Interviewer: Which surface of the target does this nanobody cover?

Designer: The target is a NIPSNAP domain-containing protein from Pseudomonadota, and the nanobody covers a patch of helices and neighbouring strands rich in aromatic side chains. All structures and binding outcomes here are computed estimates, and none has been measured.

Interviewer: The target sequence is: MPAVVVQYVSKPRPGSSLETIMQISKEAAALWRKHGAEVSYWSVVGGEIGNLVFVVRFESFETYGRCMSAIAADPATMEWQAKRLKAGQAEWVRANTAFEIEI

The starting nanobody, our first parent, is: EVQLVESGGGVVQPGGSLRLSCAASGFTLSDFNNYWYRQAAGIERELIASILVGGLKKYVDSVKGRFTISRDNSENTMYLQMNSLRAEDTGLYYCASISLDWFFLDDGKDYWGQGTLVTVSS

Computed backbone of the complex, before any changes:
Amino acid sequence: MPAVVVQYVSKPRPGSSLETIMQISKEAAALWRKHGAEVSYWSVVGGEIGNLVFVVRFESFETYGRCMSAIAADPATMEWQAKRLKAGQAEWVRANTAFEIEI
Amino acid sequence: EVQLVESGGGVVQPGGSLRLSCAASGFTLSDFNNYWYRQAAGIERELIASILVGGLKKYVDSVKGRFTISRDNSENTMYLQMNSLRAEDTGLYYCASISLDWFFLDDGKDYWGQGTLVTVSS
Repeated sequence: MPAVVVQYVSKPRPGSSLETIMQISKEAAALWRKHGAEVSYWSVVGGEIGNLVFVVRFESFETYGRCMSAIAADPATMEWQAKRLKAGQAEWVRANTAFEIEI
Repeated sequence: EVQLVESGGGVVQPGGSLRLSCAASGFTLSDFNNYWYRQAAGIERELIASILVGGLKKYVDSVKGRFTISRDNSENTMYLQMNSLRAEDTGLYYCASISLDWFFLDDGKDYWGQGTLVTVSS
């Protein structure tokens, strides 16, 4: 079954704390993993250098749907979102949702 | 005021059809990823179909070939055409709209309707 990937691309603000960005991102990863998603975090070193890419991977469309609904209903999600917003450490660049093309 | 309002649920016999509507106000549906979920009693909500930004449609295996998702941008409404209904399709059907930036971003939005009940019984 084709996998699904969601990529959240952000850019650290001038003067931001990498330690704070990492802590907030680790909490996000734990939250997604709690709901069964695979998570990886990437620093861009060629192209849009300095951007950060938070990747959530789901093994199928069904898993994607279940995880999205579960994380949306989890009170910890809203708590995390408020924490991230208050911290103000990174700005949004884009989000991509992609379906695996089997080759 | 932002709302998603489902309608079109009802009681139908196995093999029958229903068309659900999800009308949005306060935002433009085509700017969001849009979803139909259903929930049977005592079970977690399950995704059944989506129509993504750009129009790509996806279905879970249990409804493929029987259900069709669509969107009318002029009416700001999406639909779920349900054919060949089975008892296991019984449940509360919710629509949801989730912005591309929902989880990680300053302006992320997720909107959920209250649900419309579908009962498939003899």

Numbering runs sequentially along each chain, with no antibody scheme. In the binder's CDR3, L100 only grazes target Y8 and A95. Does L100E strengthen, weaken or preserve binding?

Designer: It weakens it greatly, by this estimate, so the parent stays. The variant has no reliable modelled pose, so contacts cannot explain the loss.

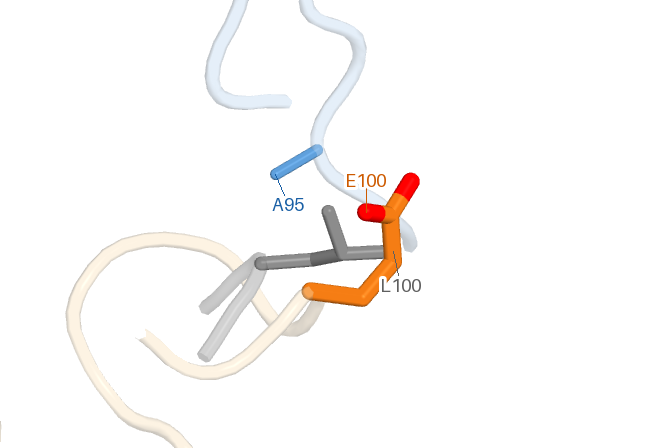
L100E laid onto the parent's pose near target A95, with the old side chain gray, the new one orange and target residues blue. Only one of the repeated predictions is pictured each time, with dashes for its possible hydrogen bonds; the text goes by what most predictions agree on, which may be fewer bonds.

Interviewer: Binder F103, in CDR3, nestles among target Y8, A28, L31, W32, I71, T77 and W80. Would F103W mature affinity?

Designer: No, it erodes predicted affinity. No dependable pose emerges, but tryptophan may be too bulky for this hydrophobic pocket.

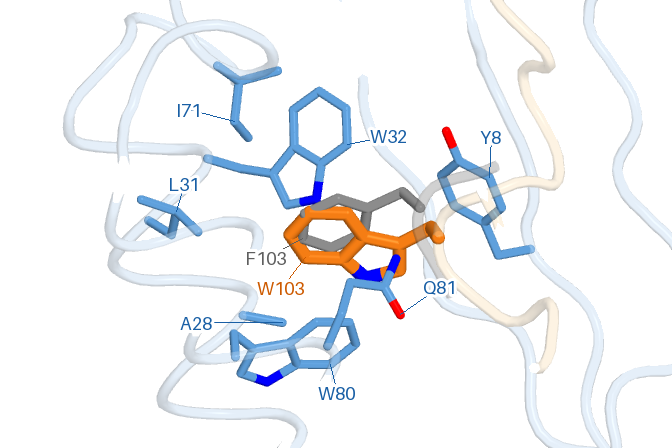
F103W with target Y8, A28, L31, W32, I71, W80 and Q81.

Interviewer: Binder L52, in CDR2, rests on target F99. Is binding preserved with L52F?

Designer: Preserved and greatly improved, in the prediction, so this becomes the parent. The phenylalanine reaches target F61 and Y64 as well as F99. Its broad ring probably fills this aromatic cluster better than leucine does.

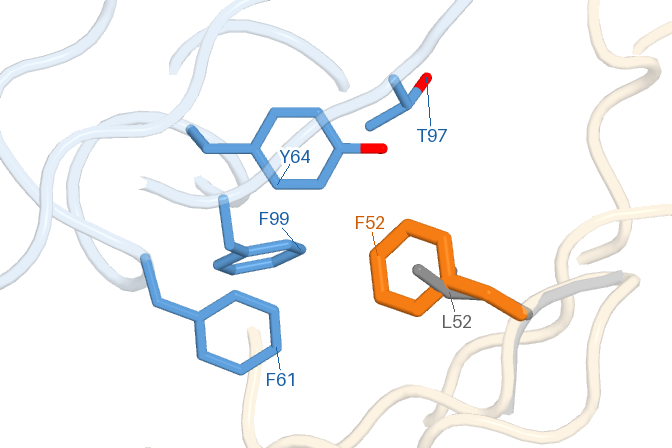
L52F with target F61, Y64, T97 and F99.

Interviewer: Binder L105, in CDR3, lies against target W92. Is L105S stronger or weaker?

Designer: Stronger, as modelled, and the edit is carried forward. Serine only brushes target R84, so the contacts don't explain the gain.

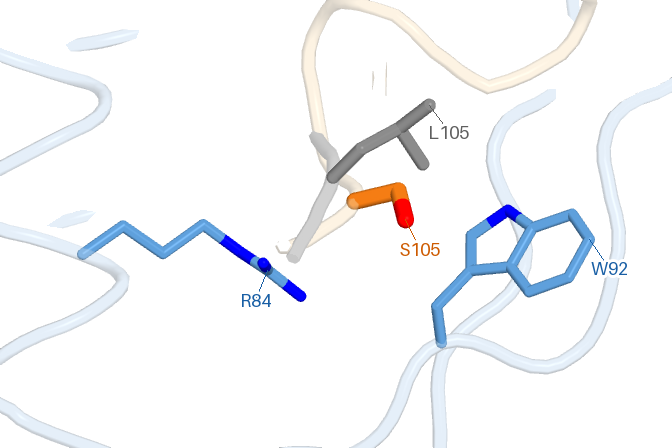
L105S with target R84 and W92.

Interviewer: Binder W102, in CDR3, contacts target M68, I71, A72 and T77, and its backbone hydrogen-bonds to Q81. True or false: W102M changes binding very little.

Designer: False; predicted binding deteriorates. The backbone bond survives, but the side-chain packing disappears. Methionine is hydrophobic too, but probably too slender to span this helical surface.

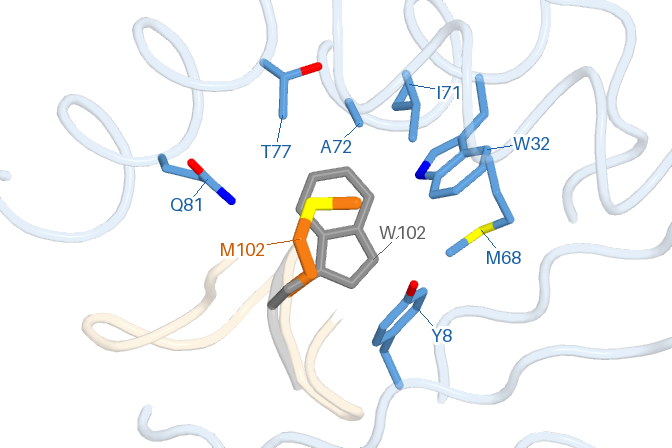
W102M with target M68, I71, A72, T77 and Q81.

Interviewer: Binder D106, in CDR3, leans on target L85. What is your estimate for D106E?

Designer: It preserves binding, by this estimate, and the parent stays. Glutamate still meets L85, and binder W102 picks up target W32, but the longer acid seems to offer no advantage.

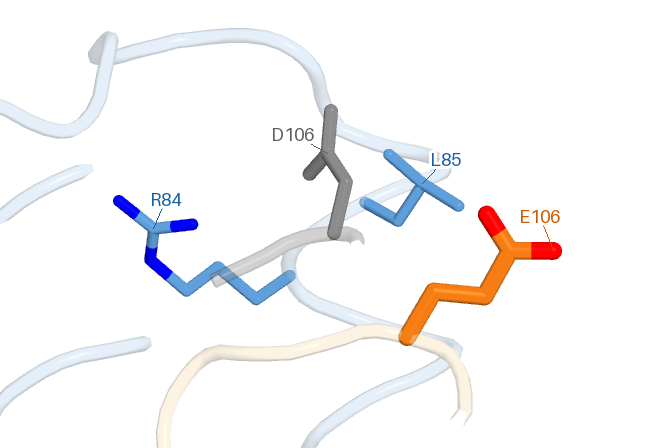
D106E with target R84 and L85.

Interviewer: Binder N33, in CDR1, just reaches target T97. Would N33H count as affinity-maturing?

Designer: No, computed affinity stays flat, and asparagine remains. Histidine makes the same marginal contact, suggesting that this position sits at the rim.

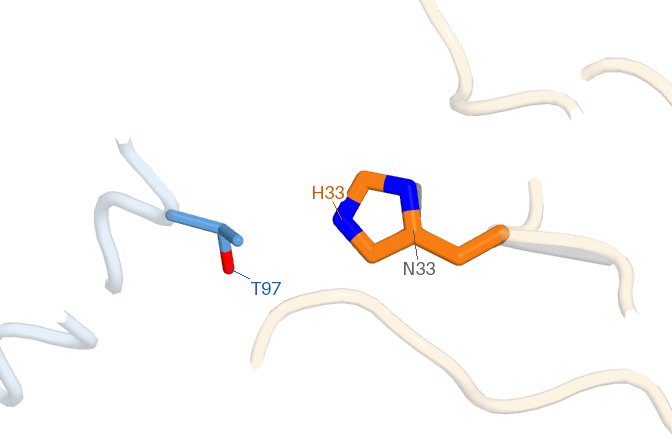
N33H with target T97.

Interviewer: Binder K58, in CDR2, lies across target F61 and F99. Does K58L preserve binding?

Designer: No, predicted binding is reduced. Leucine keeps both contacts, and binder L56 now meets F99 too, so the contacts leave this loss unexplained.

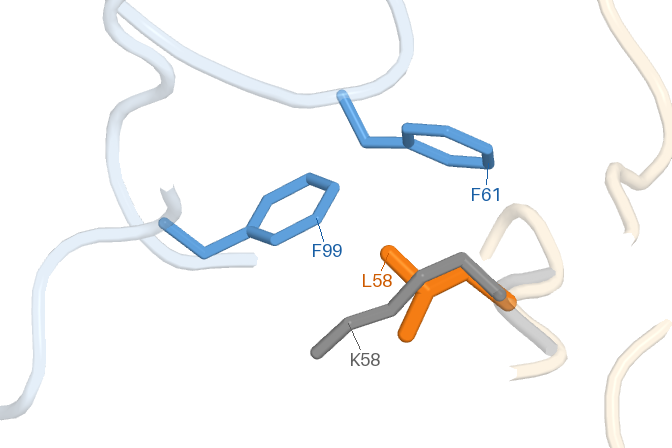
K58L with target F61 and F99.

Interviewer: Binder D101, in CDR3, sits against target W92. Pick the word for D101G: stronger or weaker?

Designer: Much weaker, as computed, with no trustworthy pose. Glycine removes the side chain and frees the backbone, which may unsettle the loop carrying the binder's W102, F103 and F104.

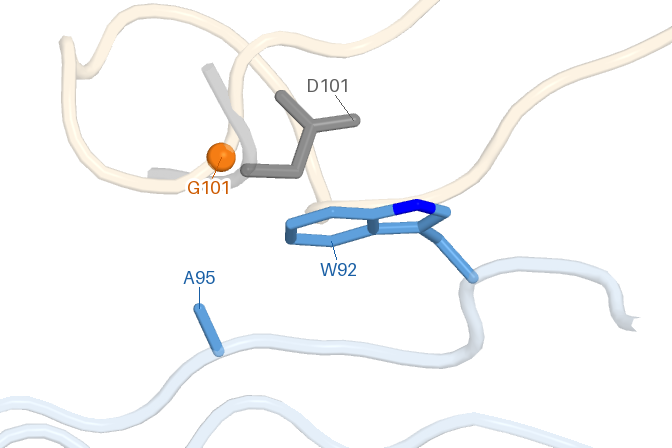
D101G with target W92 and A95.

Interviewer: Back to binder K58, on target F61 and F99. True or false: K58A makes little difference.

Designer: True, in the prediction, and the parent keeps lysine. Alanine still touches both rings, so neither length nor positive charge seems essential. Leucine's trouble may therefore be its branched shape.

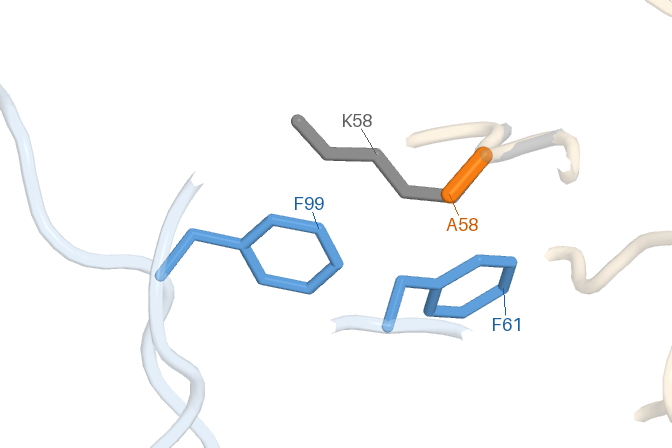
K58A with target F61 and F99.

Interviewer: Binder F52 meets target F61, Y64 and F99. Does F52V strengthen, weaken or preserve binding?

Designer: It weakens it sharply, by this estimate. Valine retains only F99, and a new contact between binder L56 and that residue doesn't compensate. Like leucine, valine appears too small to bridge the cluster.

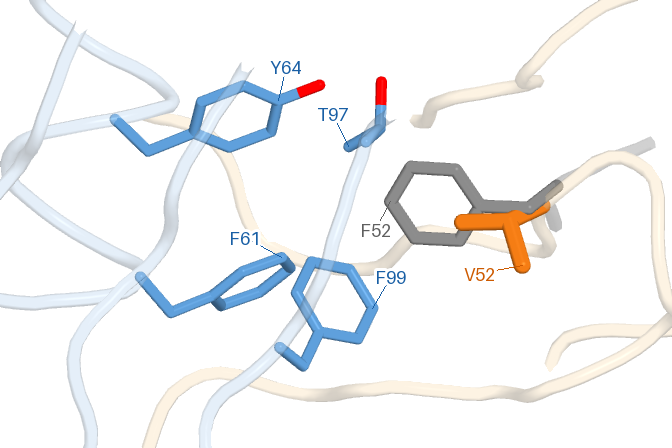
F52V with target F61, Y64, T97 and F99.

Interviewer: Binder L100 still skims target Y8 and A95. Would L100M mature affinity?

Designer: No, expected affinity stays level, so the parent is unchanged. Methionine touches the same pair just as lightly; apparently neither hydrophobic side chain finds much to grip.

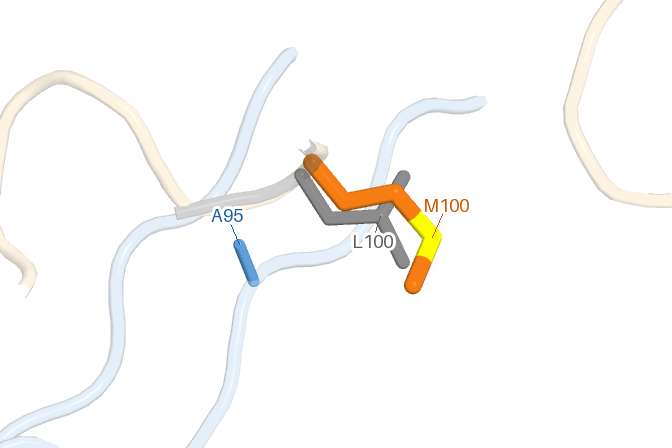
L100M with target A95.

Interviewer: With that leucine grazing target Y8 and A95, is binding preserved when L100E is made in the L52F/L105S parent?

Designer: Preserved and improved, as modelled, making this the new parent. Glutamate packs against target A95 and hydrogen-bonds to both the backbone and side chain of T97, which leucine's side chain cannot do. The same edit fares far worse in the starting design. Perhaps L52F/L105S settles the interface enough for these bonds to form, though neither edit can be credited alone.

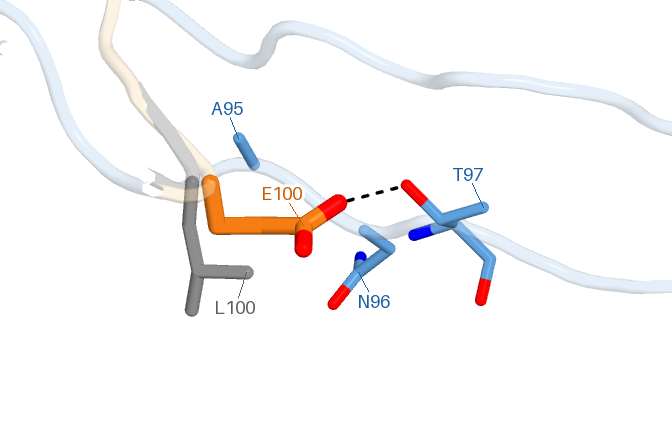
L100E with target A95, N96 and T97.

Interviewer: Binder K58 still rests on target F61 and F99. Is K58R stronger or weaker?

Designer: Neither; predicted binding is about equal, and lysine stays. Arginine keeps both contacts, presumably because its flexible stem can lie along the rings as lysine's does.

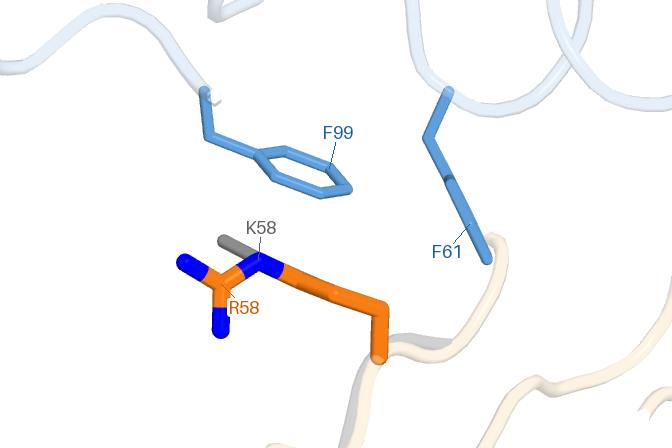
K58R with target F61 and F99.

Interviewer: Binder W102 now covers target W32, M68, I71, A72 and T77, with its backbone bond to Q81. True or false: W102T changes binding very little.

Designer: False; computed binding declines. Threonine keeps only the backbone bond. Binder I98 also loses target M68, and binder E100 loses its bond to the backbone of target T97. The large ring probably both fills space and helps seat the loop.

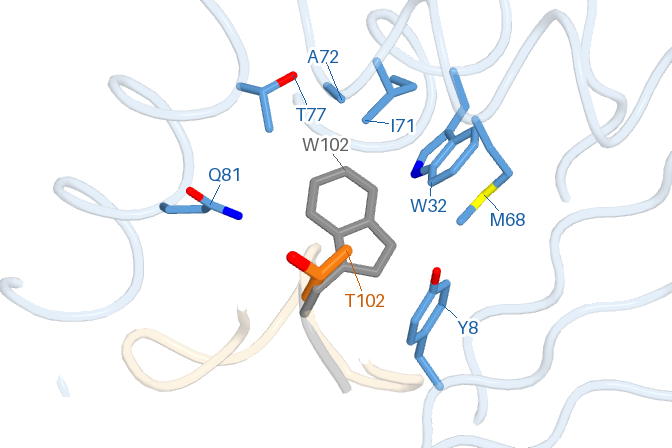
W102T with target W32, M68, I71, A72, T77 and Q81.

Interviewer: In this parent, binder S105 touches target W92. What is your estimate for S105R?

Designer: Binding is preserved, by this estimate, and serine stays. Arginine leaves W92 and only skims target Q81, suggesting that packing from this position matters little.

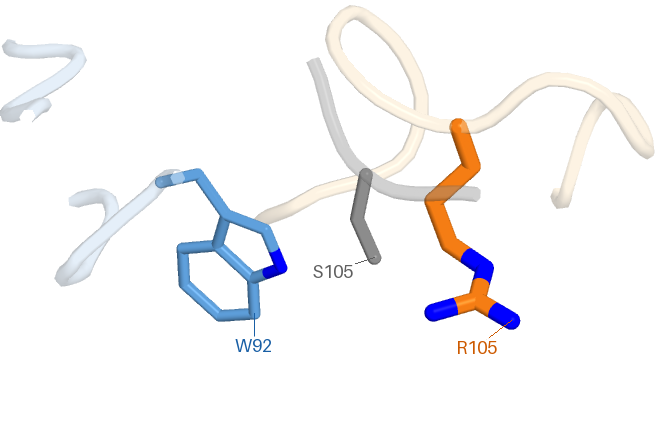
S105R with target W92.

Interviewer: Which design ranks best overall?

Designer: L52F/L100E/L105S, which is predicted to bind far better than the start and has a confidently modelled interface. Its sequence is: EVQLVESGGGVVQPGGSLRLSCAASGFTLSDFNNYWYRQAAGIERELIASIFVGGLKKYVDSVKGRFTISRDNSENTMYLQMNSLRAEDTGLYYCASISEDWFFSDDGKDYWGQGTLVTVSS

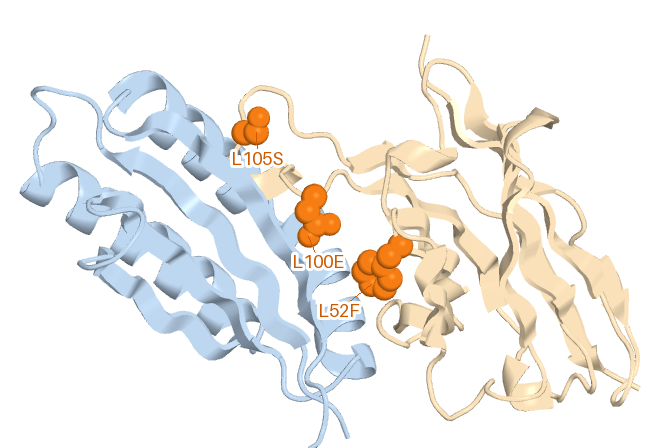
The whole final complex, with the target pale blue, the binder pale orange and the L52F/L100E/L105S side chains as orange spheres.

Interviewer: What does this target want from a binder?

Designer: The predictions favor well-fitted aromatic side chains at three binder positions: phenylalanine at 52 against target F61 and F99, tryptophan at 102 across the helical surface around target M68 and I71, and phenylalanine at 103 in the pocket lined by target Y8, W32 and W80. Binder Y35, Y37 and F104 add modelled packing and hydrogen bonds, though no variant tests them.

Around that core, they favor keeping binder D101 and choosing serine over leucine at 105, where arginine does about as well. Glutamate at 100, bonding to target T97, is favored with L52F/L105S in place. Binder position 33 tolerates histidine, 106 glutamate, and 58 alanine or arginine, all without gain. The predictions argue against smaller side chains at 52 or 102, tryptophan at 103, glycine at 101 and leucine at 58.